The surface we are looking at is a patch of strands and adjoining loops on the hydrogenase assembly protein HupF from Candidatus Aeolococcaceae, and the binder that covered it was an antibody Fv.

Here is the target: MSESVCRDQVCITCSDQLLEVVVTAVSPDGSTAMATCDGVGCEVSIDLLDDVVAGEHLLAHGGVALQRGTVAAGR

And here is the starting antibody: VH: EVQLQQSGPELVQPGASVKISCKTSGYTSTIPFIHWVKQSHGKSLEWIGGIRLYDGGTSYKQSFKDKATLTVDKSSSTAYMELNSLTSEDSAVYYCATSDYSYWGQGTLVTVSA VL: DILLTQSPAILSVSPGERVSFSCRASQSVIDYFHWFQQRINGSPRLLIEYITTLESGIPSRFSGSGSGTDFTLTINSVESEDIADYYCQQTSQLPLTFGSGTKLEIK

Backbone model:
Amino acid sequence: MSESVCRDQVCITCSDQLLEVVVTAVSPDGSTAMATCDGVGCEVSIDLLDDVVAGEHLLAHGGVALQRGTVAAGR
Amino acid sequence: EVQLQQSGPELVQPGASVKISCKTSGYTSTIPFIHWVKQSHGKSLEWIGGIRLYDGGTSYKQSFKDKATLTVDKSSSTAYMELNSLTSEDSAVYYCATSDYSYWGQGTLVTVSA
Amino acid sequence: DILLTQSPAILSVSPGERVSFSCRASQSVIDYFHWFQQRINGSPRLLIEYITTLESGIPSRFSGSGSGTDFTLTINSVESEDIADYYCQQTSQLPLTFGSGTKLEIK
């Protein structure tokens, strides 16, 4: 399959694990955020969180931010 | 004080493989992803791919999918890149960098000679 | 793939002059656009992230501007330590791509 197929925008190769995103901007209505995931631009829903700001680290699954924080190294 | 320390230069013959290391260290536990970048002859930078340190999830530029293999050793916080079936076109400096590119390794020179 | 075109390939200026580097993207990269410096024998160094945000430790004579597809890096008053190659990068989509670079020389 060539690189012409669509790529995931958020949660590249999504699994049953949370992925870390870093917020770059919050939408005017506060419902979504532009962020980076693994160094690539993405958009995430932040409906479940209050008062998200640029620079914040969020944990997301399936394009939805679920909580604040970072994924600790190792489990 | 994040640091990325790469393994030393490699002089190898065509058809061989090489494995480059990138050991991460520092205060923060927020280095979730390591990028690998190729630079030939002082030419432009070419993204190869990257790997998440905590689960080994990878992404690759299509042209490197059959050339490079990225792995991680979580216990030592070290990322690896193996380049296979080397040719003279693989001679370059290879860098690792953090997810936001704010920290880079010192580079590893790979020279493929006849 | 998003192509980043840097022009010119070489800039030659005198110390103290203002210089601007141009980078054009083949499609919009929104604000996922960054600038790097690479001195001879050195690793790339992030200067500016997200078009305008100066990385910590970078002198204030560096600034970035632009939007969408046209971006500019400016050094307000060039110093000898600024002799280097300069690269643009987009991170809006995979594969991540860099421009071909502009070499800054001092006359």

Every structure and outcome I describe came from computation, and none was checked at the bench. Numbering runs sequentially along each chain, without an antibody scheme.

At the start, heavy-chain F33 and R52 met the target's D38, while heavy-chain S99 and light-chain L94 and T91 held its G39, V40 and G41, respectively. Light-chain Y32 and Y50 lay against the target's strands. Each step was built on the best design so far, which I call the template.

The first step combined heavy-chain S to Y at position 99 with light-chain L to W at position 94. The serine had hydrogen-bonded to the target's G39 backbone, and the leucine had rested on its V40. This binder was predicted to bind far less avidly than the template. No reliable pose emerged. Added bulk may have crowded the interface, but I cannot blame either mutation alone.

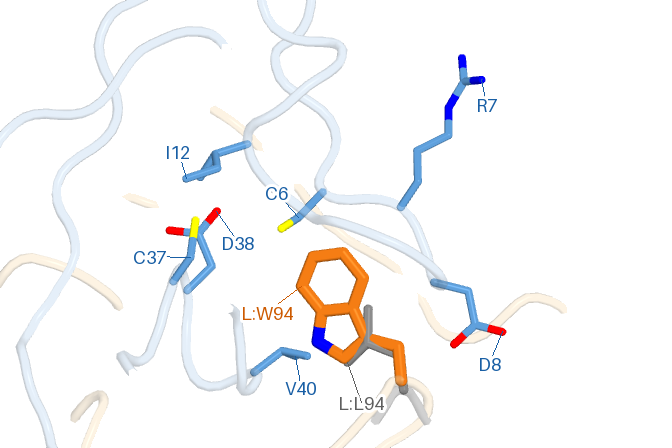
Light-chain L to W at position 94, with the old side chain gray, the new one orange, and target residues including R7, D8 and V40 blue. Dashes in these pictures mark polar contacts in a single prediction; only those that persist from model to model count as bonds in the text.

Next came light-chain P to Y at position 95, in CDR-L3, where the proline had no consistent target contact. Basically, this pushed predicted binding sharply downward. The antibody could not be placed with confidence, perhaps because proline's rigidity had shaped the loop.

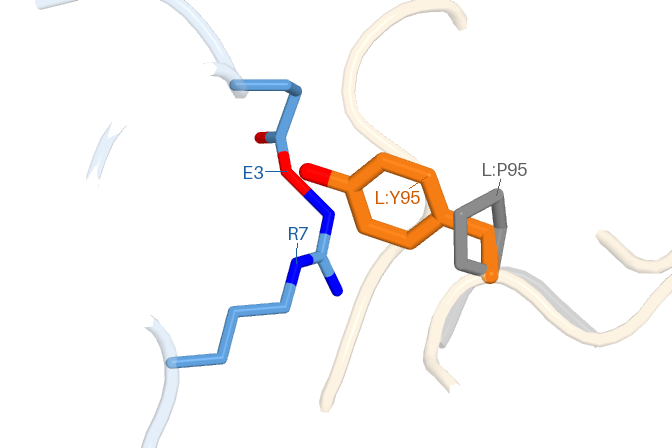
Light-chain P to Y at position 95, overlaid on the earlier pose, with target E3 and R7.

Then light-chain L to V at position 94 shortened the side chain that lay on the target's V40. With valine introduced, binding was expected to weaken. The pose was uncertain, but a shorter side chain that branches nearer the backbone may not have reached its partner.

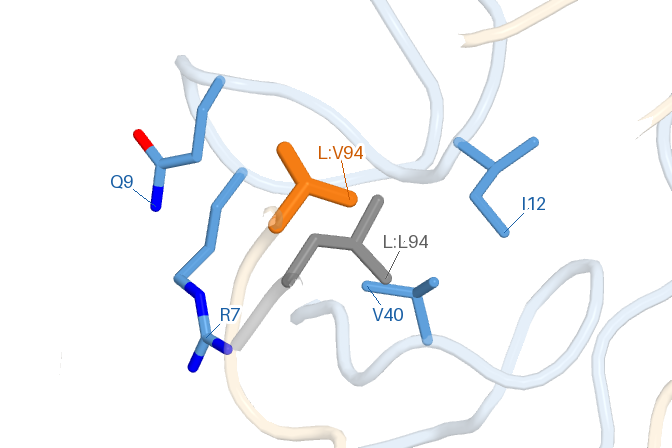
Light-chain L to V at position 94, with target Q9, I12 and V40.

In the same loop, light-chain T to N at position 91 replaced a residue whose backbone hydrogen-bonded to that of the target's G41. Computed affinity increased relative to the template, and the mutation was kept. The pose shifted, the backbone bond survived, and asparagine added a hydrogen bond to the target's G39 backbone. Glycine leaves its backbone accessible, which probably suited the longer reach of the amide.

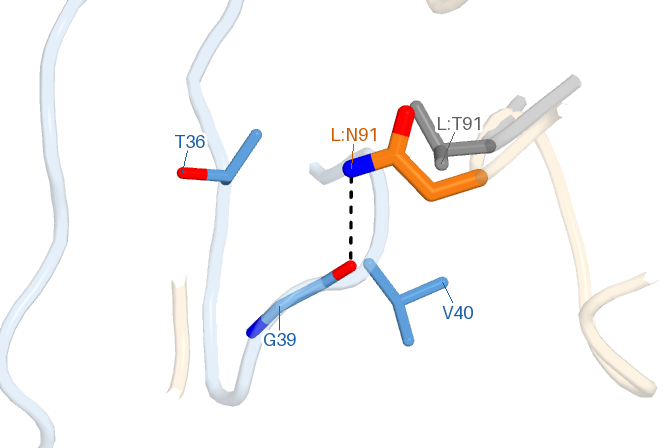
Light-chain T to N at position 91, with target T36, G39 and V40.

Over in CDR-H1, heavy-chain Y to L at position 27 changed a residue with no lasting target contact. Upon this mutation, the modelled complex formed more readily, and it joined the template. Leucine made no lasting contact either, but the heavy-chain T30 and I31 backbones now hydrogen-bonded to the target's E20, and I31 also leaned against it. The benefit was presumably indirect, through a resettling of the loop.

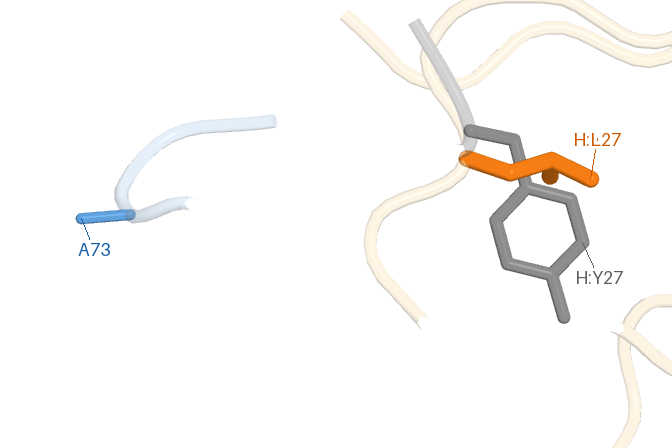
Heavy-chain Y to L at position 27, with target A73.

Now consider light-chain Y to L at position 32, in CDR-L1. The tyrosine had covered the target's M34, A35, T36 and G41 and hydrogen-bonded to the A35 backbone. The variant was expected to bind much less avidly than the template. It found no dependable pose, plausibly because leucine offered neither a broad ring nor a hydroxyl to those strands.

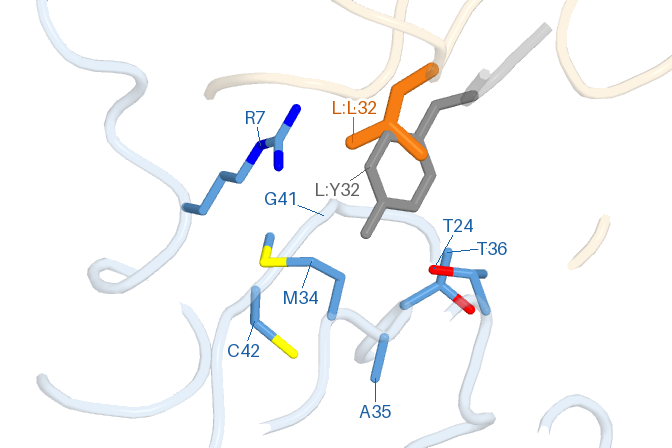
Light-chain Y to L at position 32, with target M34, A35, T36 and G41.

The following step paired light-chain N to D at position 91 with light-chain L to A at position 96. The asparagine had bonded to the target's G39 and G41, and the leucine had touched its V40. Together they drove computed binding steeply down, leaving the pose unresolved. Aspartate's charged side chain cannot donate a hydrogen bond, and alanine covers little hydrophobic surface, so either could have been responsible.

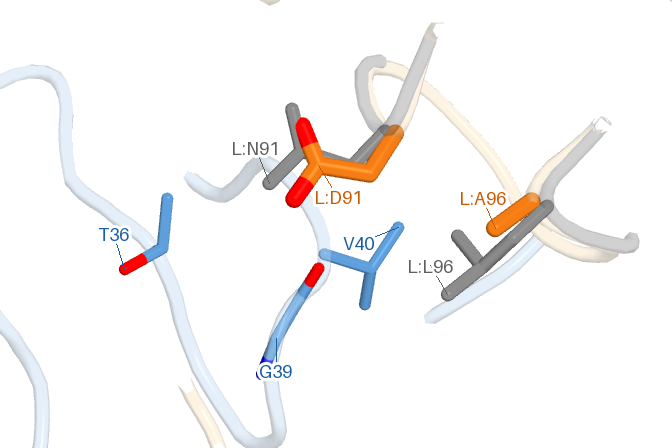
Light-chain N to D at position 91 and L to A at position 96, overlaid on the earlier pose, with target T36, G39 and V40.

Heavy-chain F to L at position 33 exchanged the CDR-H1 ring that sat against the target's D38. Once leucine was introduced, predicted binding weakened greatly. No trustworthy pose remained, which suggested that the flat ring supplied a fit that hydrophobicity alone could not.

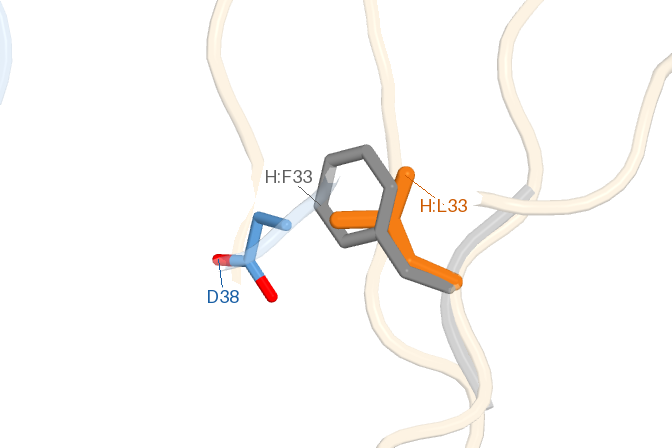
Heavy-chain F to L at position 33, overlaid on the earlier pose, with target D38.

Nearby was heavy-chain I to R at position 31. The isoleucine had nestled among the target's L18, L19, E20 and L59, with its backbone bonded to E20. Against the template, modelled affinity fell a long way, and the placement became uncertain. Despite the neighbouring glutamate, this leucine-rich patch was probably a poor home for a long, charged side chain.

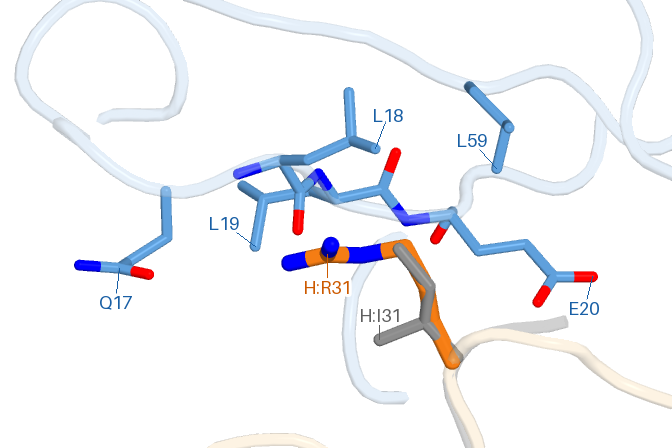
Heavy-chain I to R at position 31, overlaid on the earlier pose, with target L18, L19, E20 and L59.

In CDR-H3, heavy-chain S to L at position 99 came with heavy-chain Y to T at position 101. The serine had bonded to the target's G39, which the tyrosine only grazed. Upon these mutations, the complex was predicted to form far less readily, and it had no clear pose. Both steps that enlarged the serine fared badly, hinting at a need for something small and polar, though neither changed it alone.

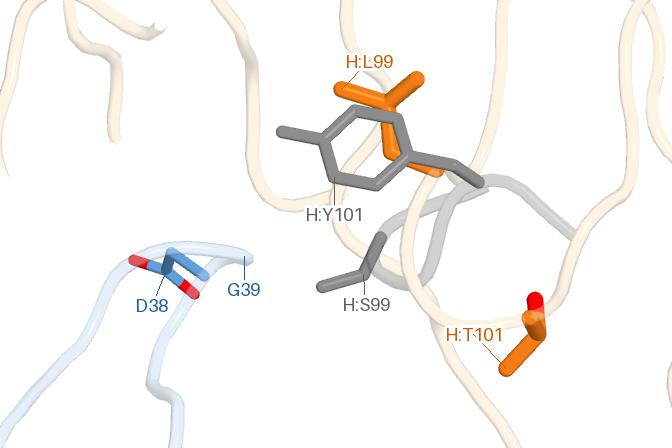
Heavy-chain S to L at position 99 and Y to T at position 101, overlaid on the earlier pose, with target D38 and G39.

Another heavy-chain pair was T to N at position 30 and S to F at position 102. The threonine had touched the target's L59 and bonded through its backbone to E20, while the serine had no regular partner on the target. This binder was predicted to bind more avidly than the template, and both mutations were carried forward.

Heavy-chain N30 kept the backbone bond, added hydrogen bonds to the target's E20 and T70, and fitted against its E20, L59 and G69. Heavy-chain F102 lay against the target's R75, which also gained salt bridges to heavy-chain D100 and light-chain E49 and E55. Meanwhile, light-chain Y50 and N91 lost their packing against the target's T36 and G39, respectively. An amide can both donate and accept hydrogen bonds, and aromatic rings pair well with arginine, so either mutation or both may have helped.

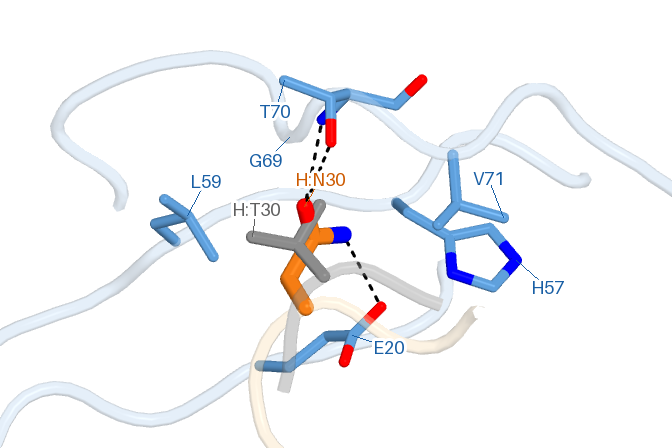
Heavy-chain T to N at position 30, with target E20, L59, G69 and T70.

Then came heavy-chain T to S at position 28 with heavy-chain R to Q at position 52. The threonine had brushed the target's V71; the arginine, in CDR-H2, had contacted its L19 and formed a salt bridge with its D38. In short, the pair sent predicted binding far downward. There was no convincing pose. Losing the charge pair seemed the likelier cause, although it was not isolated.

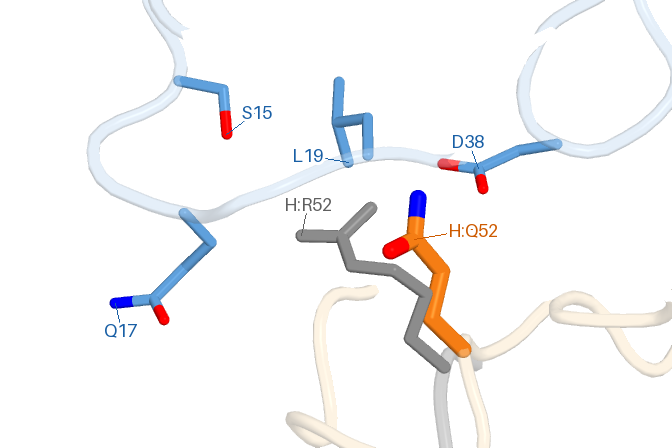
Heavy-chain R to Q at position 52, overlaid on the earlier pose, with target Q17, L19 and D38.

Back in CDR-L3, light-chain S to Y at position 92 altered a residue that only skimmed the target's V40 and G41. With tyrosine introduced, binding was expected to stay about the same, so the template stood. The ring lightly touched those residues and the target's R7, apparently finding room but little to grip. Heavy-chain I31 lost contact with the target's L59, and light-chain L94 lost a backbone hydrogen bond it had by then made to the target's Q9.

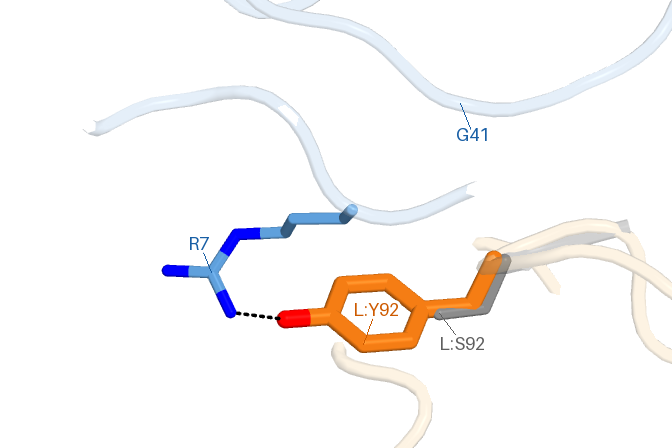
Light-chain S to Y at position 92, with target R7 and G41.

Light-chain S to D at position 92 replaced the same lightly engaged serine. Computed affinity dropped far below the template's. Aspartate did form a salt bridge with the target's R7, but the pose shifted, the same two contacts disappeared, and heavy-chain N30 stopped packing against the target's E20. The new charge pair may have drawn the antibody out of a better fit.

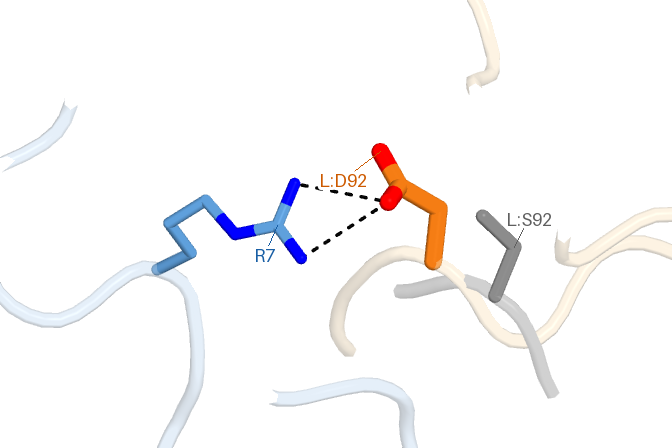
Light-chain S to D at position 92, with target R7.

Take light-chain L to Y at position 94. In the template, this leucine contacted the target's Q9, V10 and V40, with its backbone bonded to Q9. Upon the mutation, the modelled complex formed far less readily, with no settled pose. Since valine had also lost ground, as had the pair containing tryptophan, the site seemed to need leucine's size and shape.

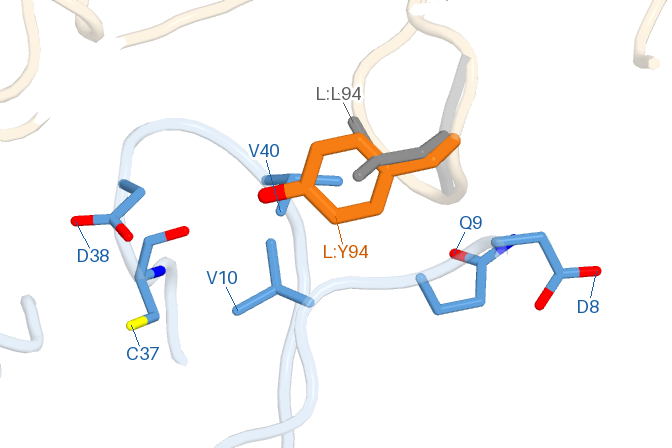
Light-chain L to Y at position 94, overlaid on the earlier pose, with target Q9, V10 and V40.

The best design overall thus carried light-chain N91 and heavy-chain L27, N30 and F102. It was predicted to bind far better than the starting antibody, with moderate confidence in its interface.

Here is its sequence: VH: EVQLQQSGPELVQPGASVKISCKTSGLTSNIPFIHWVKQSHGKSLEWIGGIRLYDGGTSYKQSFKDKATLTVDKSSSTAYMELNSLTSEDSAVYYCATSDYFYWGQGTLVTVSA VL: DILLTQSPAILSVSPGERVSFSCRASQSVIDYFHWFQQRINGSPRLLIEYITTLESGIPSRFSGSGSGTDFTLTINSVESEDIADYYCQQNSQLPLTFGSGTKLEIK

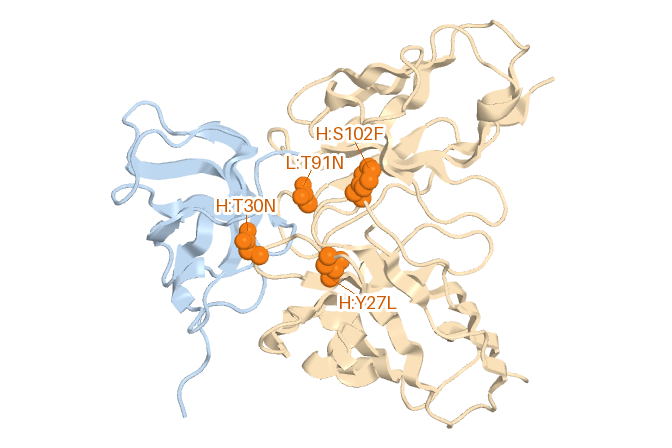
The whole final complex, with the target pale blue, the binder pale orange, and side chains that differ from the start as orange spheres.

So what did this target want? Around its stretch from D38 to G41, the predictions favored an aromatic ring at heavy-chain 33, an amide at light-chain 91 and leucine at light-chain 94, with tyrosine at light-chain 32 across the adjoining strands. Paired mutations also pointed, less firmly, to a positive charge at heavy-chain 52, a small polar residue at heavy-chain 99 and leucine at light-chain 96.

Near the target's E20, they favored a hydrophobic side chain at heavy-chain 31, supported indirectly by leucine at heavy-chain 27. An amide at heavy-chain 30 and a ring at heavy-chain 102, taken together, extended the interface to the target's T70 and R75. They argued against trading the contacting rings for leucine, resizing light-chain L94, disturbing light-chain P95, or placing arginine at heavy-chain 31 or aspartate at light-chain 92, even with an opposite charge close by.